Designing a minibinder against an Acidobacteriota BFN domain

The surface this binder covers spans a helix, a loop and neighbouring strands of a BFN domain-containing protein from an Acidobacteriota bacterium. It mixes aliphatic, aromatic and charged side chains.

Target sequence: MPEAVIGTLCWICGVLRKEKIPFQVVGDIAILLEGASPLVSTVELLVSAKSLPRLIRTVQDRITEYPWRRRNERWDLVMMVLNNDDVVVSVGVIDGARVRVGTSSEWVDVVIDLEASRVVTLRGVEIPIASCSELATELRLPTPSEEFP

Starting binder, a helical chain of 86 residues: QTKEEIEELQALFVEFILEHAGEDDDDEEHRKRVERYVRRIVRAAKSMKDPREARALLEFFLRIFRSRGFDDAAEFLEDLMEELEQ

Backbone model:
């Protein structure tokens, strides 16, 4: 995992813990911390809708995309995007989030208890990750891109 | 009391984002619902004790509308914010 990504991961975890905002790290970082070897370039995490206004005020200077609903082939959720030291942070909102699982064409509501996370320690920082491996591999949030449809 | 005011405004924001995400902005009924929420948000902000905190939150809603291309709602919010400063 690139040093810049580690630094941004630790930064956002510190912010969220200081503000006492429940969250879980998802996507490629969660997969990496569970022992796989994906290429990791972004930080991806989930928060609750109730925490969103407080988080937004705290990280205002780094917001590149304000919260809005986004949909790709796998996800339909409200998402906000930050940039910290050229590392993208994708913040998904779990409330009202939907996924398309497996070969099904049907959207399924995501039900996650953000306070029931697995915790992995990285450089003295406790990183809460999504505990379900199939959910972690399917929780790759959209990233900002000129190619995004 | 001030905490309750901020929480009420935050609750209105959350309700707006969750209810209006993914809806077509061209729908007349959708536009009317957005205007109703904006009026509720401005009214709540006018009643807040700390006008700088209220203004910061309203400016934040404005940036959301502009970033998503809701130009009519952004103009409506700007008009109401100008009334707030009078």
């Amino acid at each position: 995992m690139p040093e810049a990504v580690i630094g941004t991961l630790c930064w956002i975890c510190g912010v969220l813990r200081k503000e006492k905002i429940p969250f879980q790290v998802v996507g490629d970082i969660a997969i990496l911390l569970e022992g796989a070897s994906p290429l990791v370039s972004t930080v991806e995490l989930l928060v609750s809708a109730k925490s969103l206004p407080r988080l937004i005020r705290t990280v205002q200077d780094r917001i590149t995309e304000y919260p809005w609903r986004r949909r790709n082939e796998r996800w339909d959720l409200v998402m906000m995007v930050l940039n910290n030291d050229d590392v993208v942070v994708s913040v998904g909102v779990i409330d009202g989030a939907r996924v398309r699982v497996g070969t099904s064409s049907e959207w399924v509501d995501v039900v996650i208890d953000l306070e029931a996370s697995r915790v992995v320690t990285l450089r003295g920082v406790e990183i809460p990750i999504a505990s379900c491996s199939e959910l972690a591999t399917e929780l790759r949030l959209p990233t900002p891109s000129e190619e995004f449809p | 009391q001030t905490k309750e005011e901020i929480e009420e405004l935050q609750a209105l924001f959350v309700e707006f984002i969750l209810e209006h995400a993914g809806e077509d902005d061209d729908d007349e009924e959708h536009r009317k619902r957005v205007e109703r929420y904006v009026r509720r948000i401005v009214r709540a902000a006018k009643s807040m004790k700390d006008p700088r905190e209220a203004r910061a939150l309203l400016e934040f809603f404005l940036r959301i509308f502009r970033s998503r291309g809701f130009d009519d709602a952004a103009e409506f919010l700007e008009d109401l914010m100008e009334e707030l400063e009078q």

All structures and binding changes here are computed, and none has been checked by measurement. Swaps are always in the binder, and each mutant is compared with the reference, the best design so far. The first reference is the starting binder, which the model cannot place reliably on the target.

1. Q: What does D25S+F60N do, in a loop and helix 3? A: Predicted binding is improved. The binder now settles on the target, with its N60 brushing target Y66 and its S25 making no lasting contact. Removing a bulky ring may let helix 3 approach, but neither swap is tested alone. Both enter the reference.

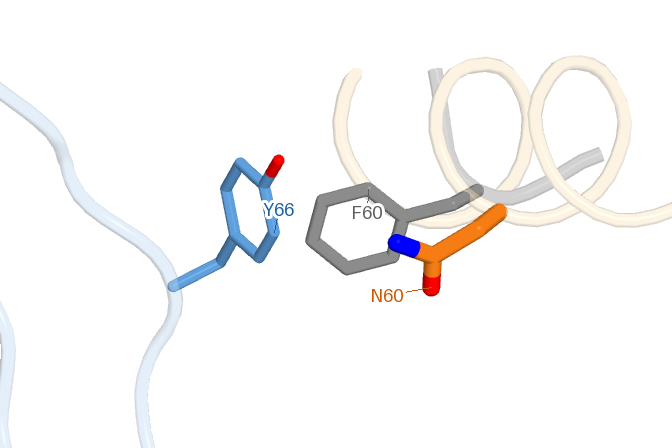
F60N near target Y66, with the old binder overlaid on the new pose; old side chains are gray, new ones orange and target residues blue. Dashes in these pictures mark polar contacts in a single prediction; the text goes by what most predictions agree on, which may be fewer bonds.

2. Q: How does V14L+I17V+I64L+S67E fare, across helices 1 and 3? A: Predicted affinity decreases, and the placement becomes uncertain. In the reference, binder V14 rests on target L52, I17 on target P67, W68 and V78, and I64 on target Y66 and W68; binder S67 has no regular partner. The hydrophobic replacements are chemically conservative, so shape may matter here.

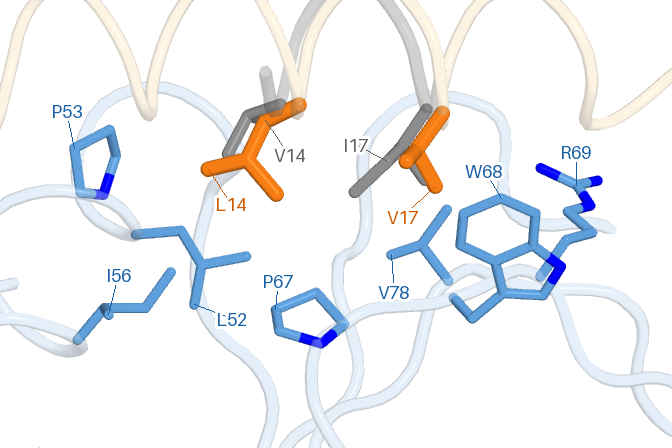
V14L+I17V among target L52, P67, W68 and V78.

3. Q: What about E7S+A11V+L18V+F65L, mostly in helix 1? A: The predicted effect is strongly negative, with no dependable pose. Serine cannot keep the salt bridges from binder E7 to target R54 and R57, and valine may crowd target P53, where binder A11 sits. Binder L18 only grazes the target and F65 has no lasting contact, but no single swap can be blamed.

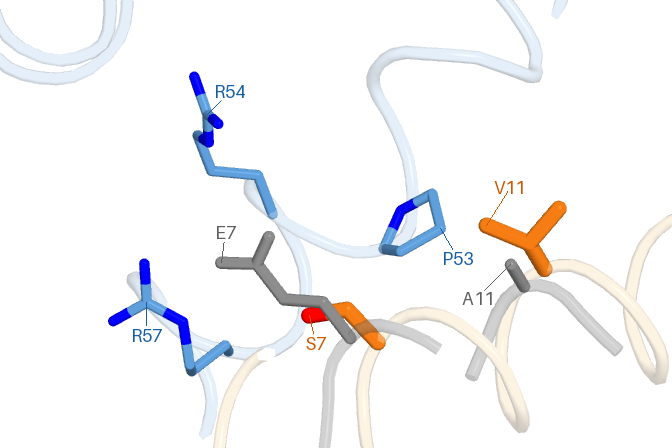
E7S+A11V beside target P53, R54 and R57, with the mutant overlaid on the earlier pose.

4. Q: What follows from R68N, in helix 3? A: This mutant is less likely to bind, by the model, and its position is unresolved. Binder R68 forms a salt bridge with target E65 and lies against target W68. Short, neutral asparagine probably replaces neither interaction, even though it removes a positive charge near target R70.

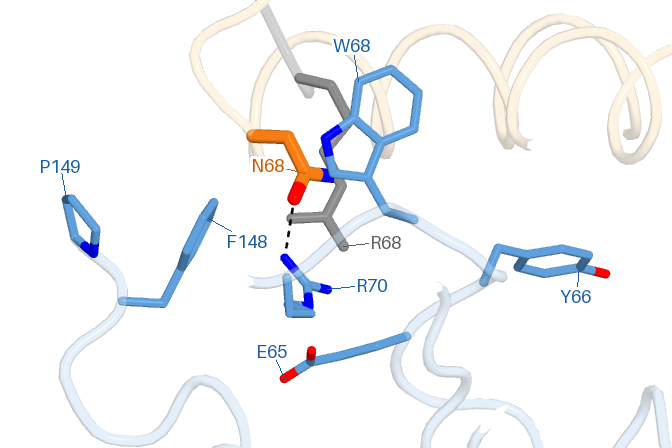
R68N with target E65, W68 and R70.

5. Q: And I64W, also in helix 3? A: Predicted binding is sharply reduced, and no convincing complex emerges. Binder I64 nestles against target Y66 and W68. Tryptophan offers more hydrophobic surface, but its double ring is probably too large for the space beside them.

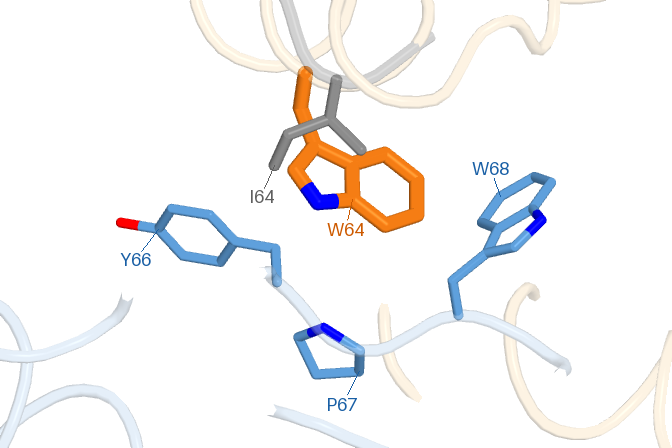
I64W next to target Y66, P67 and W68.

6. Q: What does F16A do in helix 1? A: It is predicted to diminish binding greatly, leaving the binder without a settled position. Binder F16 only skims target W68, so direct contact explains little. The ring may instead support the binder's own helical packing.

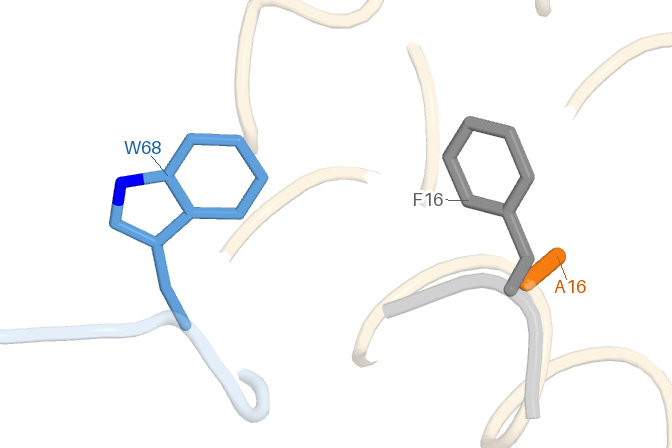
F16A near target W68.

7. Q: How does F13Y, in the same helix, turn out? A: Predicted affinity increases greatly. Binder F13 touches target Y66, while tyrosine also reaches target P67 and W68 and hydrogen-bonds to the P67 backbone. The added hydroxyl plausibly fixes the ring in place. Other binder residues gain contacts too: V14 with target P53, F61 with target Y66, and F65 with target W68. The reference takes on Y13.

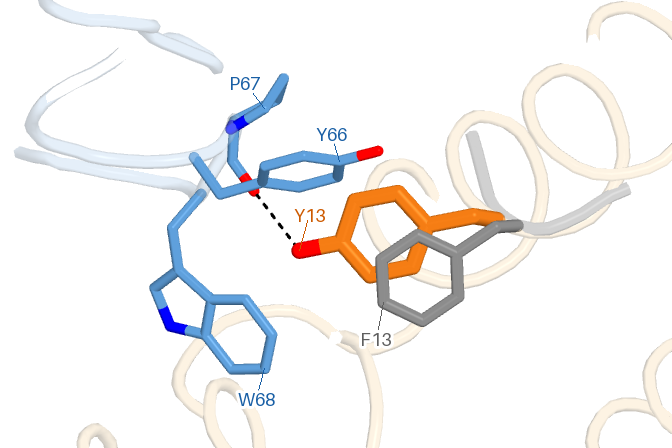
F13Y alongside target Y66, P67 and W68.

8. Q: What comes of E7D+H20M+K49S+R66K, spread across the binder? A: The predicted effect is positive. Binder D7 keeps the salt bridge to target R57 and the contact with P53, but loses R54. The other swapped positions have no steady target partner before or after, and binder I6 and V14 lose contact with target R57 and P53, respectively. The contacts do not explain the gain. All four swaps carry forward.

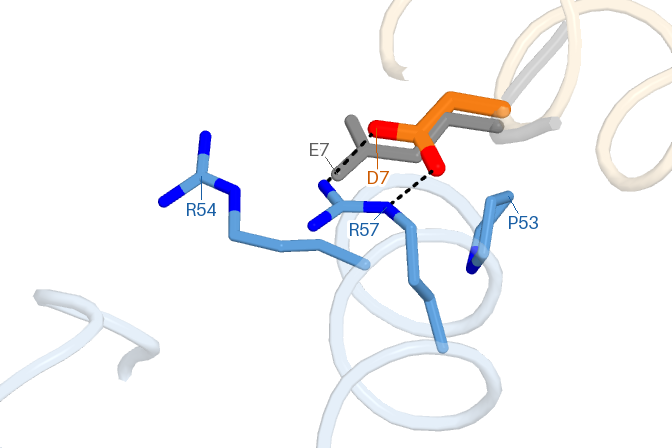
E7D facing target P53, R54 and R57.

9. Q: What happens with Y13P+L18S+A21H+R68Y? A: By the model, binding becomes far less likely, and the pose is unreliable. Proline removes binder Y13's hydrogen bond and may distort helix 1, while tyrosine cannot keep binder R68's salt bridges to target E65 and E147. Binder L18, on target V78, turns small and polar, and binder A21, against target R69, grows. Any of these could contribute.

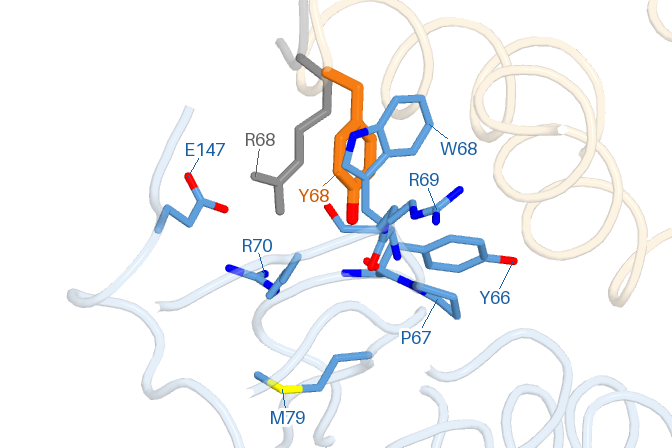
R68Y near target W68, R70 and E147, with the mutant overlaid on the earlier pose.

10. Q: What is the effect of Q10K+V14L+A21R+R68I? A: Predicted affinity decreases steeply, and the model finds no clear placement. Binder Q10 touches target P53 and I56 and hydrogen-bonds to target Y66, a fit lysine may disturb. Binder V14 grows beside target L52, arginine at 21 could repel target R69, and isoleucine at 68 cannot form salt bridges. Their separate effects are unknown.

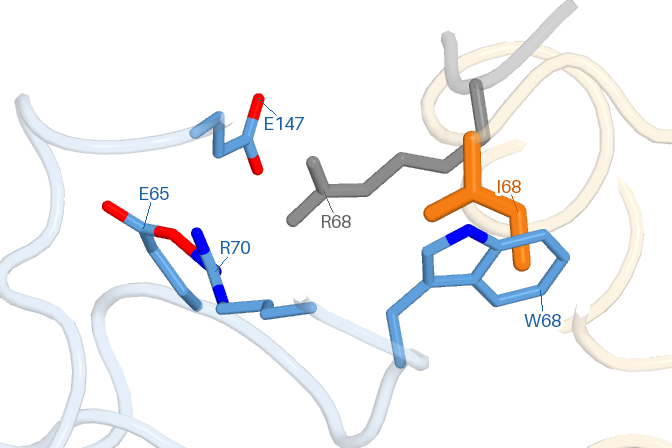
R68I near target E65, W68, R70 and E147, with the mutant overlaid on the earlier pose.

11. Q: What does F61A do in helix 3? A: The model predicts a large reduction in binding. Binder F61 leans on target Y66, which alanine does not reach. Binder V14 regains target P53 as binder D7 loses it. The phenyl ring probably matters for covering the tyrosine, and perhaps for bracing the binder.

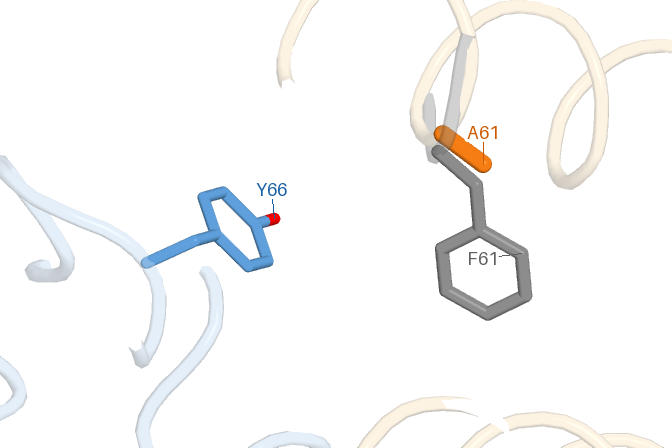
F61A beside target Y66.

12. Q: How does I6P+D7E+N60L+F61M fare? A: Predicted binding is much reduced. Binder L60 makes fuller contact with target Y66, but M61 loses it. Binder E7 touches target P53 and R54 without a salt bridge to R57, and binder K3 and P6 also lose touch with that arginine. Proline may unsettle the start of helix 1, though the swaps cannot be separated.

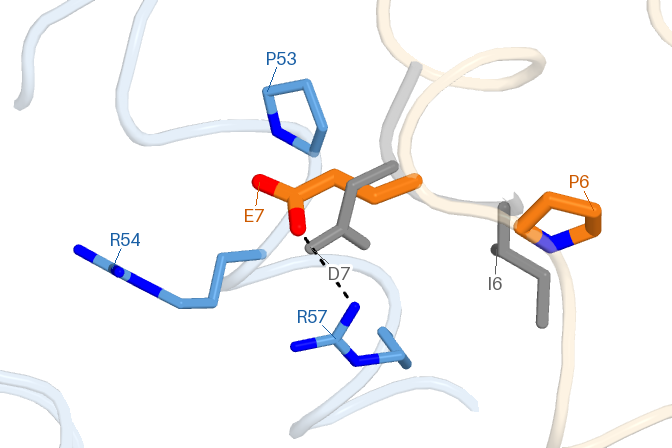
D7E+I6P with target P53, R54 and R57.

13. Q: What about Q10A+N60F+F61D+I64M? A: The predicted effect is heavily negative, and the binder sits differently. Binder A10 keeps target P53 but loses I56 and the hydrogen bond to Y66. Binder F60 now meets target Y66, while D61 and M64 do not. As in the previous mutant, a hydrophobic residue at 60 does not rescue a design lacking F61.

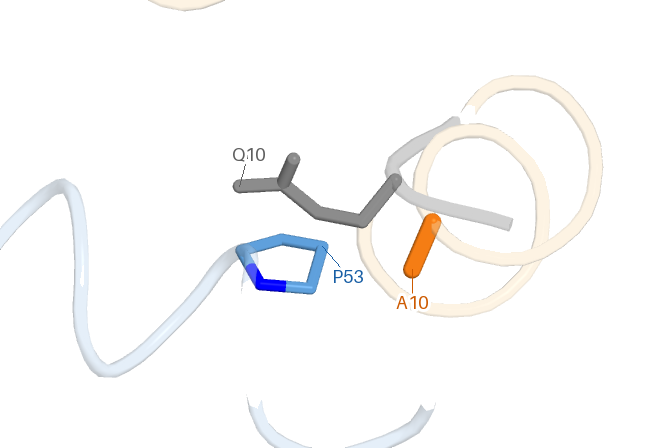
Q10A by target P53, with the old binder overlaid on the new pose.

14. Q: What results from G22L+F76V, in a loop and helix 4? A: Predicted affinity decreases. Binder G22 grazes target W68, whereas leucine rests on target R69; position 76 has no steady target contact either way. The contacts offer little explanation, but the loop may need glycine's flexibility, or the binder's core may need the ring.

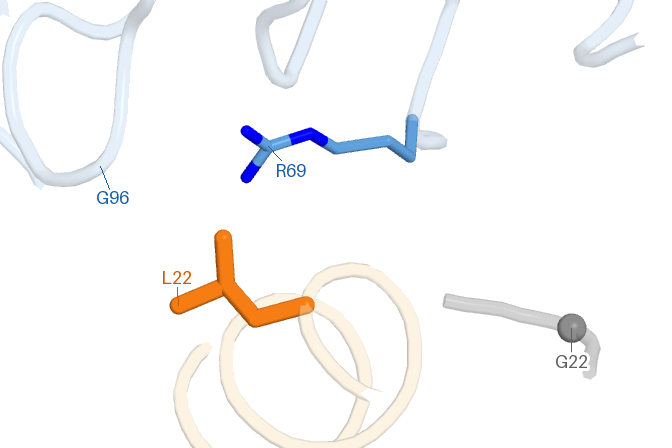
G22L near target R69 and G96, with the old binder overlaid on the new pose.

15. Q: What does F65I do in helix 3? A: It is predicted to diminish binding severely. Binder F65 touches target W68, and isoleucine loses that contact. The binder moves, its L18 reaching target A49 and D95 while its K3 leaves target R57. The broad ring may help set how the helices meet the target.

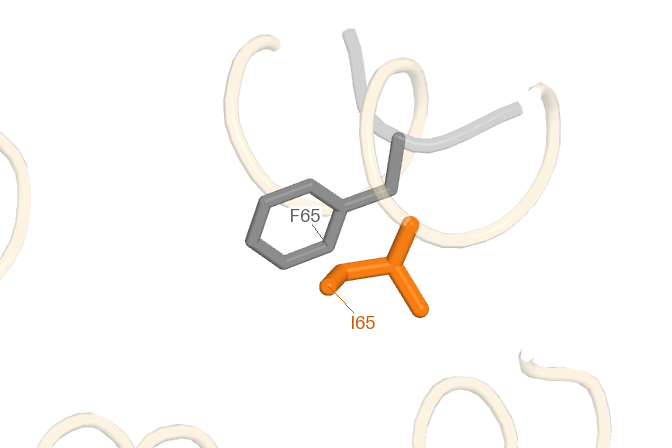
F65I, with the old binder overlaid on the new pose and no target residue close enough to draw.

16. Q: And K3R, near the start of helix 1? A: Predicted binding is essentially unchanged. Lysine and arginine both lie along target R57 and put a positive charge beside it, so the chemistry is much the same. The reference keeps K3.

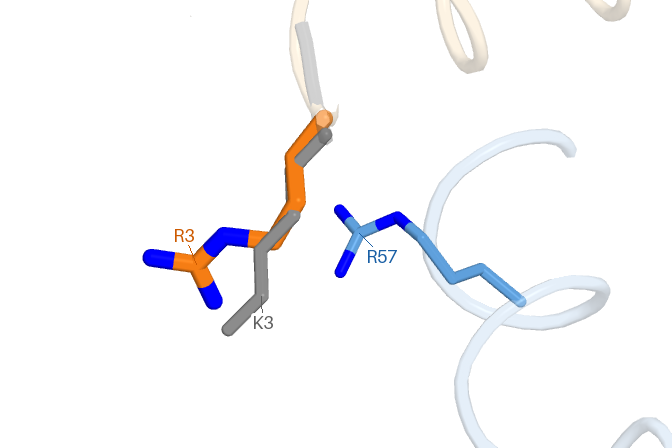
K3R next to target R57.

17. Q: What does Q10N+L18M+E23K+I64T bring? A: This mutant is more likely to bind, by the model. Binder M18 extends leucine's contact with target V78 to V93 and D95, perhaps through its longer, flexible chain. Binder N10 holds target P53 and I56 without the hydrogen bond to Y66, T64 keeps target Y66 and W68, and K23 has no steady partner. Binder I6 and D7 also close in on target R57. No swap is isolated, and all four join the reference.

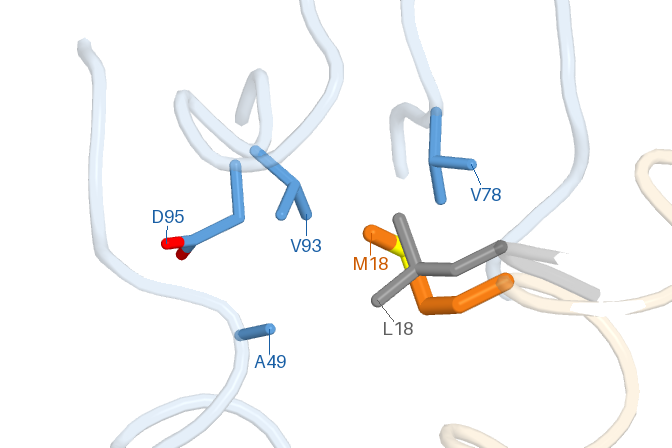
L18M among target A49, V78, V93 and D95.

18. Q: What does L57K do in helix 3? A: Predicted affinity stays about level. Binder L57 skims target Q60 and Y66, whereas lysine settles against Q60, and binder N10 gains a hydrogen bond to the target P53 backbone. This position seems peripheral enough to accept a charge. The reference keeps L57.

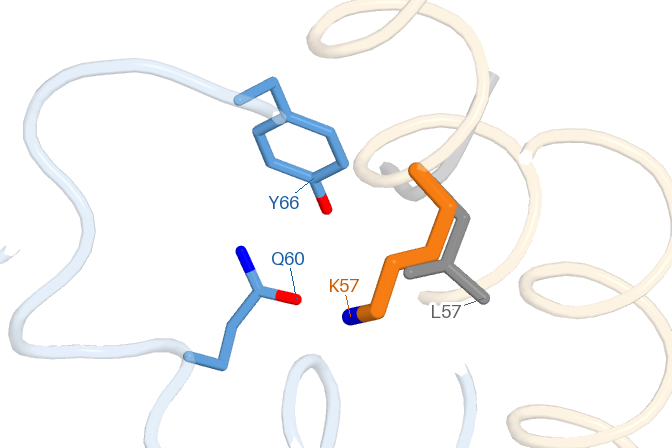
L57K near target Q60 and Y66.

The best design overall is mutant 17, which has a confidently modelled interface and far better predicted binding than the start. It carries E7D+Q10N+F13Y+L18M+H20M+E23K+D25S+K49S+F60N+I64T+R66K.

Final sequence: QTKEEIDELNALYVEFIMEMAGKDSDDEEHRKRVERYVRRIVRAAKSMSDPREARALLENFLRTFKSRGFDDAAEFLEDLMEELEQ

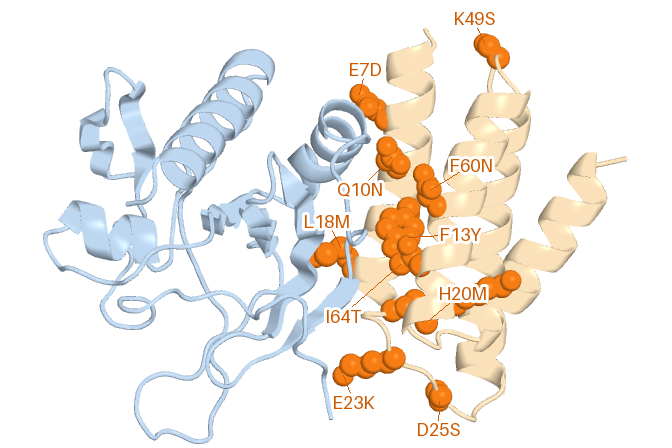
The final complex, with the target pale blue, the binder pale orange and side chains that differ from the start as orange spheres.

The predictions favor a binder that surrounds target Y66, P67 and W68 with helices 1 and 3. Single swaps give the clearest support: tyrosine at binder 13 to hydrogen-bond with the target backbone, phenylalanines at 61 and 65 against the target's rings, and arginine at 68 to pair with target E65 and E147. Binder F16 also appears important, perhaps structurally.

With less direct evidence, the model favors an acid at binder 7 facing target R57, small A11 against target P53, and hydrophobic V14, I17 and M18 across target L52, V78 and V93. Compact polar residues suit binder 10 and 60, and threonine or isoleucine fits at 64. The predictions argue against bulk at 64, loss of the aromatic rings or the charge at 68, and probably proline within helix 1.